Designing a minibinder for a Marinomonas VOC domain protein

A protein surface that mixes hydrophobic side chains with carboxylates and open loops poses a double problem. A binder must cover the nonpolar parts while replacing the water it strips from the polar ones. Such a site, on a VOC domain-containing protein from Marinomonas, was approached here with a helical minibinder of 68 residues.

Target sequence: MIKRFDGMVLTVSDVVRSQAFYKTVFNMEPITEGSCKGVRFEEQTIWLQSIGEELRHHALEGASHIVLLTILPPETLSEHFQSLQVELLEPPKDQGTFVMFLMHDLDRNLIAVKSLKQDD

Starting binder sequence: SSIRAIAKRAFAPGYTDEELVEILQEDIPELERMLAEEDNSRERSNIKMLLMILRGKLARTIQRVANQ

The predicted pose of the binder on its target:
Amino acid sequence: MIKRFDGMVLTVSDVVRSQAFYKTVFNMEPITEGSCKGVRFEEQTIWLQSIGEELRHHALEGASHIVLLTILPPETLSEHFQSLQVELLEPPKDQGTFVMFLMHDLDRNLIAVKSLKQDD
Amino acid sequence: SSIRAIAKRAFAPGYTDEELVEILQEDIPELERMLAEEDNSRERSNIKMLLMILRGKLARTIQRVANQ
Repeated sequence: MIKRFDGMVLTVSDVVRSQAFYKTVFNMEPITEGSCKGVRFEEQTIWLQSIGEELRHHALEGASHIVLLTILPPETLSEHFQSLQVELLEPPKDQGTFVMFLMHDLDRNLIAVKSLKQDD
Repeated sequence: SSIRAIAKRAFAPGYTDEELVEILQEDIPELERMLAEEDNSRERSNIKMLLMILRGKLARTIQRVANQ
């Protein structure tokens, strides 16, 4: 039936600035396909649409919650986010097998980054 | 994995900035070599992410040494 999670649509105020944010913070690649712009990582795409031009009417700023997983250790991510002056919404939270970093994108969409504490 | 080991070493406490420059100047070419040989898309993505992070760390560390 369903083959895989292929992507999502995210509402943002400035598509080009949001592409740069996701590239800089998460190394996701900016893409353009026809009139649609987004960022890509692995086989997934986050399509970016402007407020008021979104295909899914009634999306509010900050309506989305994105959860990402990385194999990079928590100390690496902590310094990376600090060096980019990314404001964490709370101190990194130790949740057993991972540490969770909670932040906003440029439009207050919520991003949770799970960083594995130990090697698999 | 070897990229986690590289990351843990590069972010370990106790290095002077001069020592850290030397460590990062070894690690970045090693990651570049690993990327050139890696075929798995997930592993390539992980290597690319760490490269971006370490290149930024190196640039900042060099600046700190220069500002002493």

The binder presented its first and third helices to the target. All structures were computed, and every effect on binding was judged from those models rather than measured. Each step was compared with the reference, the best design up to that point.

The first step was Lys57Leu, in the binder's third helix, where the lysine formed a salt bridge with target Glu79. With this change, predicted affinity fell steeply. Leucine only grazed Glu79, and binder Leu50, Met52 and Arg60 lost packing contacts. A hydrocarbon side chain probably left the carboxylate short of a partner.

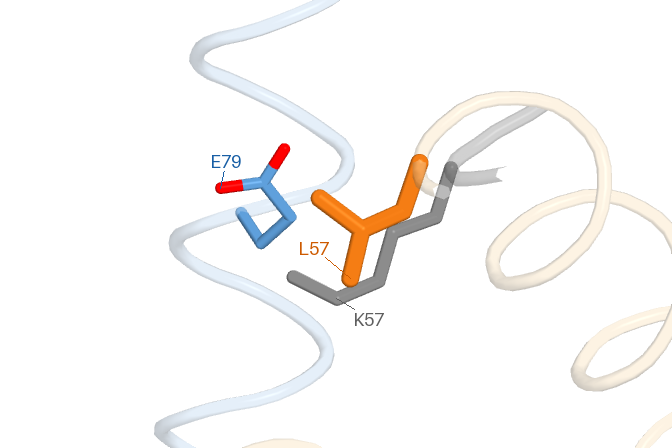
Lys57Leu beside target Glu79, with the old side chain gray, the new one orange and target residues blue. In every panel, a dashed line is a polar contact in that particular model; the description keeps to bonds found in a majority of the models.

Phe11Pro replaced a ring in the first helix that lay against target Glu75, Thr76 and Glu79. The variant was predicted to bind less strongly than the reference. Proline reached only Glu75, and although binder Ala7 gained a backbone hydrogen bond to Thr76, binder Arg60 lost its salt bridge with Glu79. The smaller side chain presumably covered too little of the target helix.

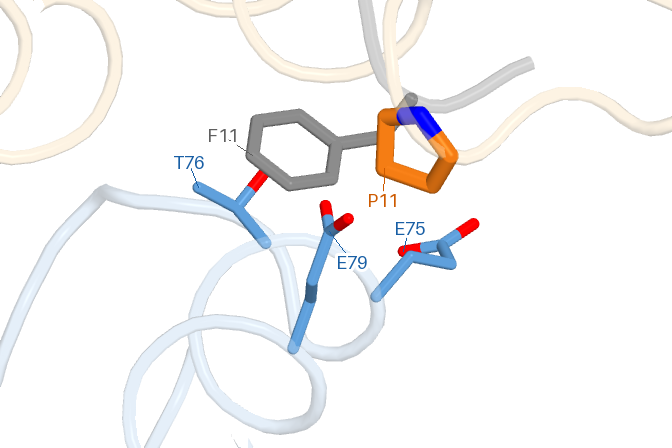
Phe11Pro with target Glu75, Thr76 and Glu79.

Ser45Gly removed a third-helix side chain that only brushed target Glu42. The binder was now expected to bind more tightly, and this design became the reference. Glycine made no lasting contact with the target, so the contacts did not explain the gain.

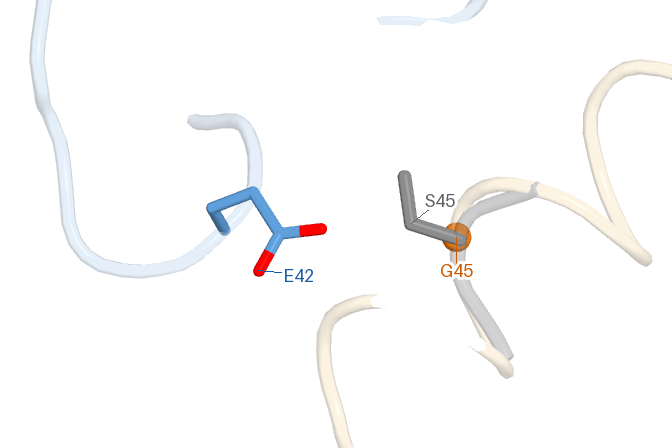
Ser45Gly near target Glu42.

Ile53Gln altered a third-helix residue that rested against target Thr76 and His80. With it applied, predicted binding was greatly reduced, and no reliable complex was obtained. The patch likely needed the compact, nonpolar shape of isoleucine, which a flexible amide could not supply.

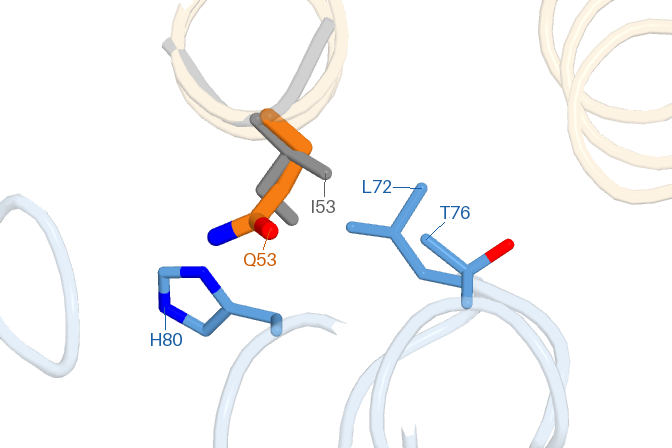
Ile53Gln laid onto the earlier design's pose, with target Leu72, Thr76 and His80.

Arg4Ser shortened a heavily engaged residue in the first helix. The arginine hydrogen-bonded to the backbone of target Ile71, Leu116, Lys117 and Gln118, and formed a salt bridge with Asp119. Modelled affinity dropped sharply, and the binder could not be placed with confidence. Serine was probably too short to reach these groups, and it had no charge to offer the aspartate.

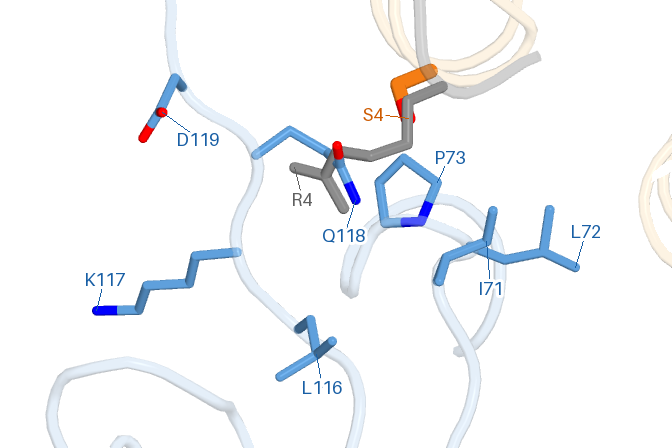
Arg4Ser with target Ile71 to Pro73 and Leu116 to Asp119.

Arg4Phe put a large aromatic side chain in place of the same arginine and its polar network. This variant was predicted to bind far less strongly than the reference, again without a dependable pose. Bulk alone was apparently insufficient, since a phenyl ring cannot donate hydrogen bonds to backbone carbonyls as a guanidinium group does.

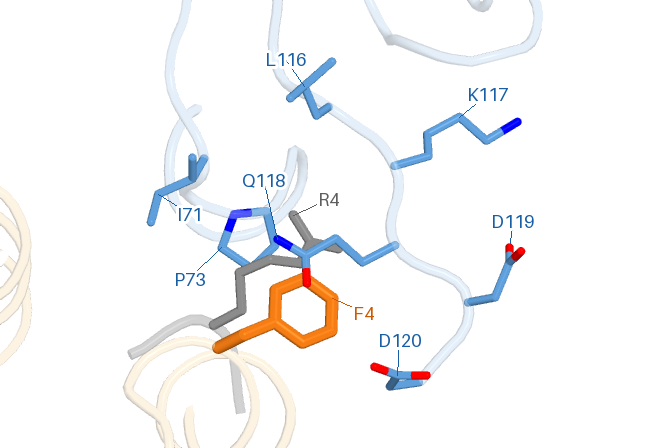
Arg4Phe with target Ile71, Pro73 and Leu116 to Asp120.

Ile3Pro/Lys57Leu changed both contacting helices. Binder Ile3 lightly touched target Ile71 and Leu72, while Lys57 paired with Glu79. The binder was expected to bind much less tightly, and its placement was uncertain. Lys57Leu had already been costly alone, so the part played by proline could not be established.

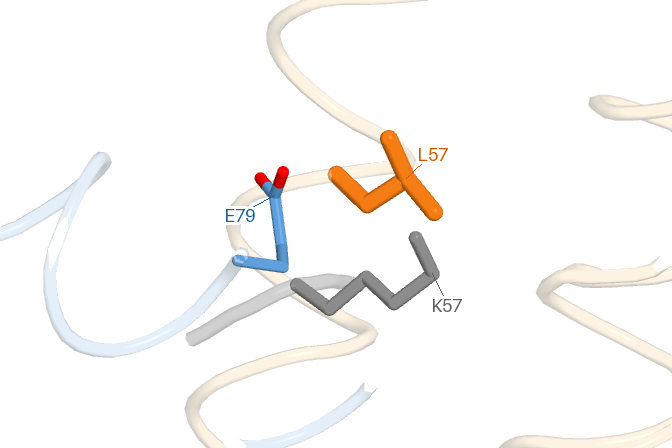
The Lys57Leu change of the pair, beside target Glu79.

Met52His exchanged a third-helix methionine that leaned on target Asn27. Predicted binding was enhanced, and the change joined Gly45 in the reference. Histidine kept the Asn27 contact, settled against target Thr24 and hydrogen-bonded to its backbone. Elsewhere, the backbone of binder Lys48 bonded to Asn27 and Arg60 to target Ser83, although binder Arg42 lost a salt bridge with target Glu42. A ring able both to pack and to donate a hydrogen bond seemed well suited to this polar edge.

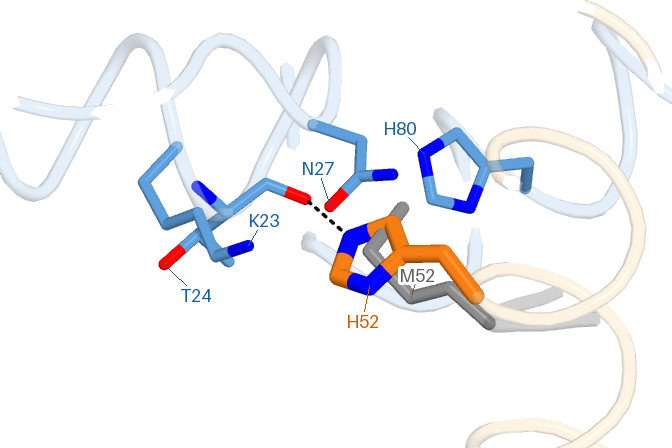
Met52His with target Lys23, Thr24, Asn27 and His80.

Met49Ile introduced branching where a third-helix methionine lay against target Phe26, Asn27 and Leu72. Computed affinity declined severely. Isoleucine touched Asn27 and His80 but neither hydrophobic partner, and the binder shifted, with Ile3 and Arg4 losing their packing against target Ile71. New contacts elsewhere did not compensate. The reach and flexibility of methionine probably mattered as much as its hydrophobicity.

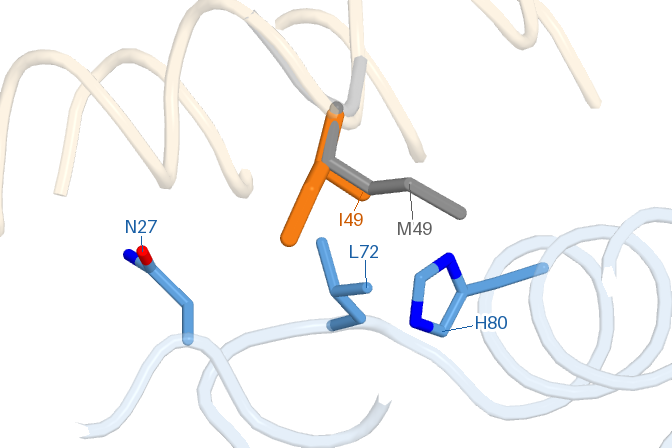
Met49Ile with target Asn27, Leu72 and His80, the old binder laid onto the new pose.

Asn46Ala trimmed a third-helix residue that sat against target Ile71. The variant was predicted to bind less strongly than the reference. Alanine still met Ile71, but binder Ile3 and Arg4 no longer packed there. Asparagine may have helped to seat the first helix around this target residue.

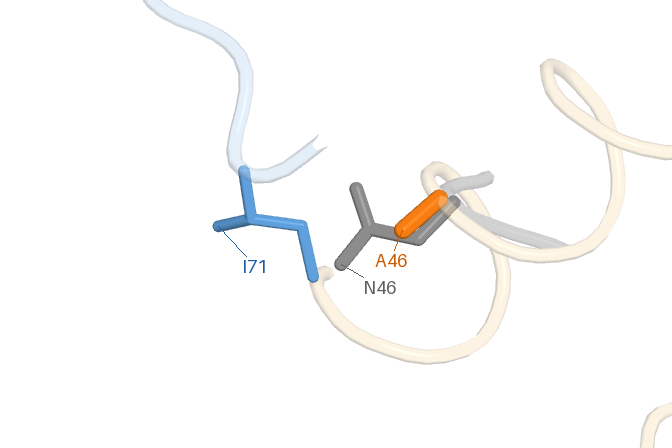
Asn46Ala beside target Ile71.

Arg4Gly removed the entire side chain that linked the target's Ile71, Leu116 and Lys117 backbone with Asp119. The binder was expected to bind far less tightly. Glycine made only a glancing contact with target Pro73, and binder Lys8, Phe11 and Arg42 each lost a packing contact. Together with the serine and phenylalanine results, this suggested that the arginine anchored the binder as a whole.

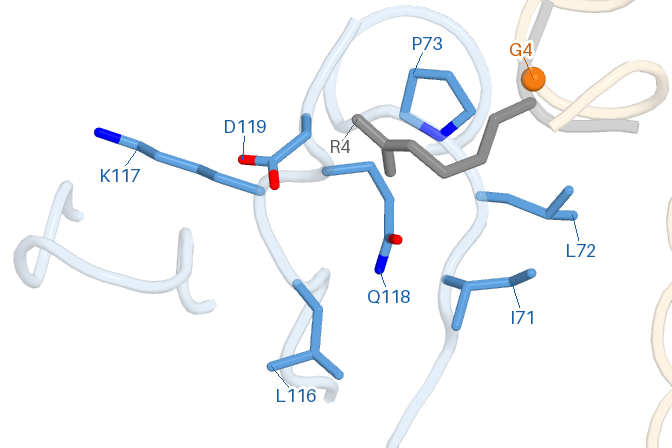
Arg4Gly with target Ile71 to Pro73 and Leu116 to Asp119.

Ile53His placed an imidazole where isoleucine met target Thr76 and His80. Predicted binding was much reduced, and the model gave no trustworthy arrangement. As with glutamine, a polar group of different shape appeared ill matched to this patch, even though histidine had suited the neighboring binder position.

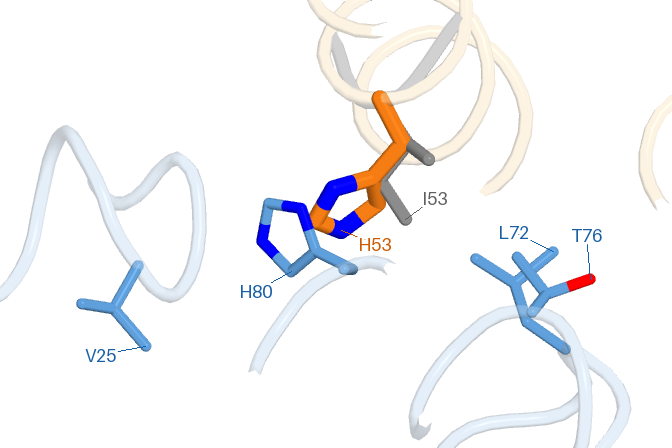
Ile53His laid onto the earlier design's pose, with target Val25, Leu72, Thr76 and His80.

Lys57Arg exchanged one cation for another at the salt bridge with target Glu79. Modelled affinity slipped, though less than it had with leucine. Arginine kept the bridge, while binder Phe11 lost its contact with target Glu75. Charge was evidently only part of the requirement, and the slimmer lysine may have fitted better, but the contacts gave no firm explanation.

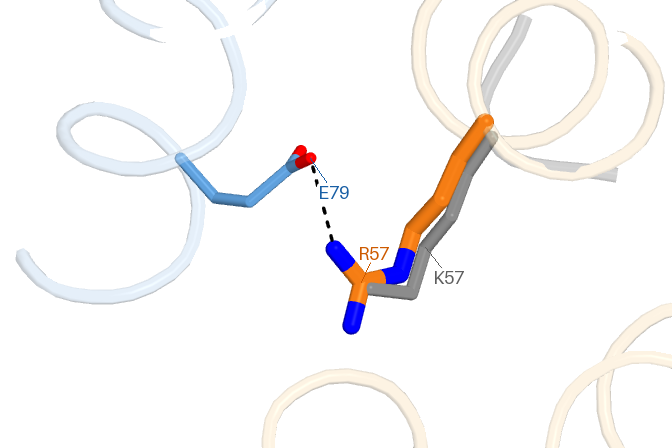
Lys57Arg beside target Glu79.

Phe11His/Glu30Arg combined a new ring facing target Glu75, Thr76 and Glu79 with a charge reversal in the second helix, where Glu30 had no persistent target contact. The variant was predicted to bind more strongly, and both changes entered the reference. Histidine kept the packing of phenylalanine and added a hydrogen bond to Thr76, while binder Lys8 gained a salt bridge with Glu75. Arg30 stayed clear of the target. The hydrogen bond might have helped, as might a more positive charge near an acidic surface, but neither change was tested alone.

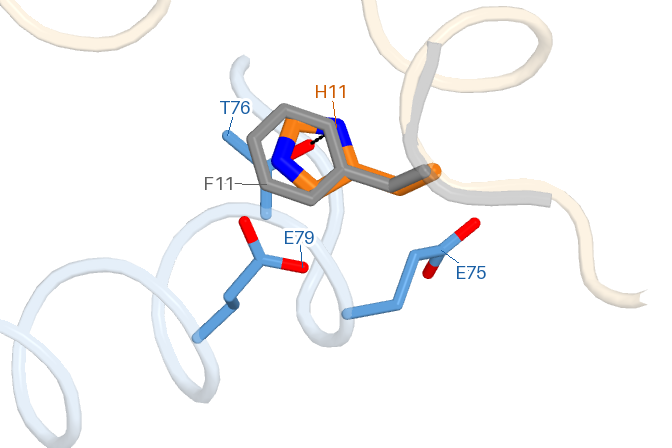
The Phe11His change of the pair, with target Glu75, Thr76 and Glu79.

Ile3Val shortened a first-helix residue that lay on target Ile71. The binder was expected to bind about as tightly as before, and the reference kept isoleucine. Valine only skimmed Ile71 and Leu72, which suggested that close packing at this position contributed little.

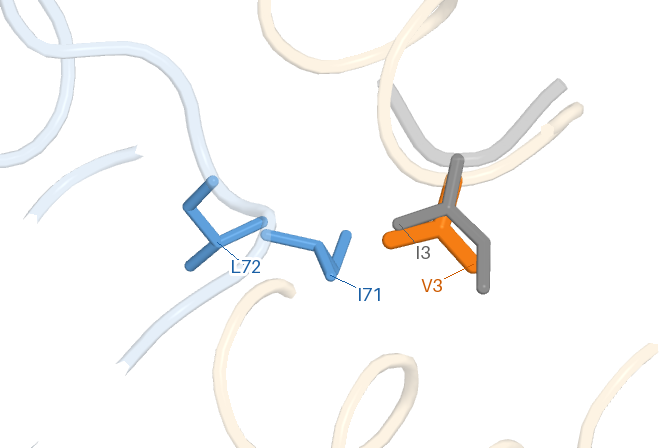
Ile3Val with target Ile71 and Leu72.

Ala7Tyr/His11Phe enlarged the alanine that sat against target Pro73 and replaced the histidine that bonded to Thr76 between Glu75 and Glu79. Predicted binding was greatly reduced, with no convincing pose. Because phenylalanine had been accommodated in earlier references, crowding by tyrosine was the likelier cause, although the pair did not isolate it.

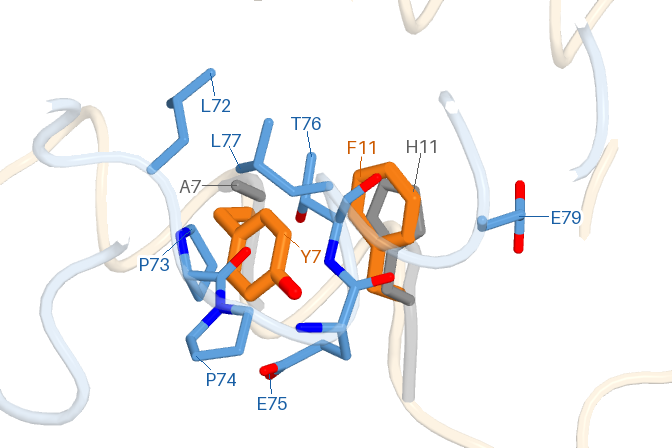
Ala7Tyr/His11Phe laid onto the earlier design's pose, with target Leu72 to Leu77 and Glu79.

The best design overall carried Phe11His/Glu30Arg/Ser45Gly/Met52His. It was predicted to bind far better than the starting binder, and its interface was modelled with confidence.

Final binder sequence: SSIRAIAKRAHAPGYTDEELVEILQEDIPRLERMLAEEDNSRERGNIKMLLHILRGKLARTIQRVANQ

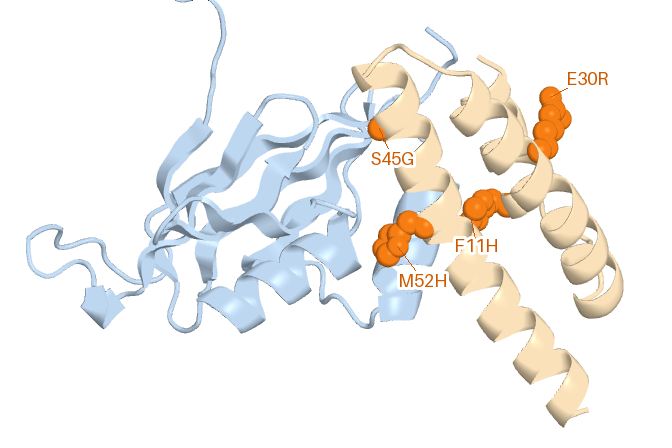
The final complex, with the target pale blue, the binder pale orange and side chains that differ from the start as orange spheres.

For this target, the predictions favored a fitted nonpolar center bordered by cations and hydrogen-bond donors. Binder Arg4 appeared essential for engaging the target backbone at Ile71, Leu116 and Lys117 along with the charge of Asp119. The center called for a long, flexible Met49 against target Phe26 and Leu72, and a nonpolar Ile53 against Thr76 and His80. Target Glu79 was best served by Lys57, with Arg60 alongside, and Ile71 by Asn46 rather than alanine. At the polar margins the models preferred His52 by target Thr24, and a ring at binder position 11, where histidine was favored in the company of Arg30. Gly45 helped for reasons that remained unclear, and position 3 accepted either isoleucine or valine. The predictions argued against replacing Arg4, losing the charge at position 57, branching at 49, polar groups at 53, proline at 11 and, less certainly, bulk at position 7.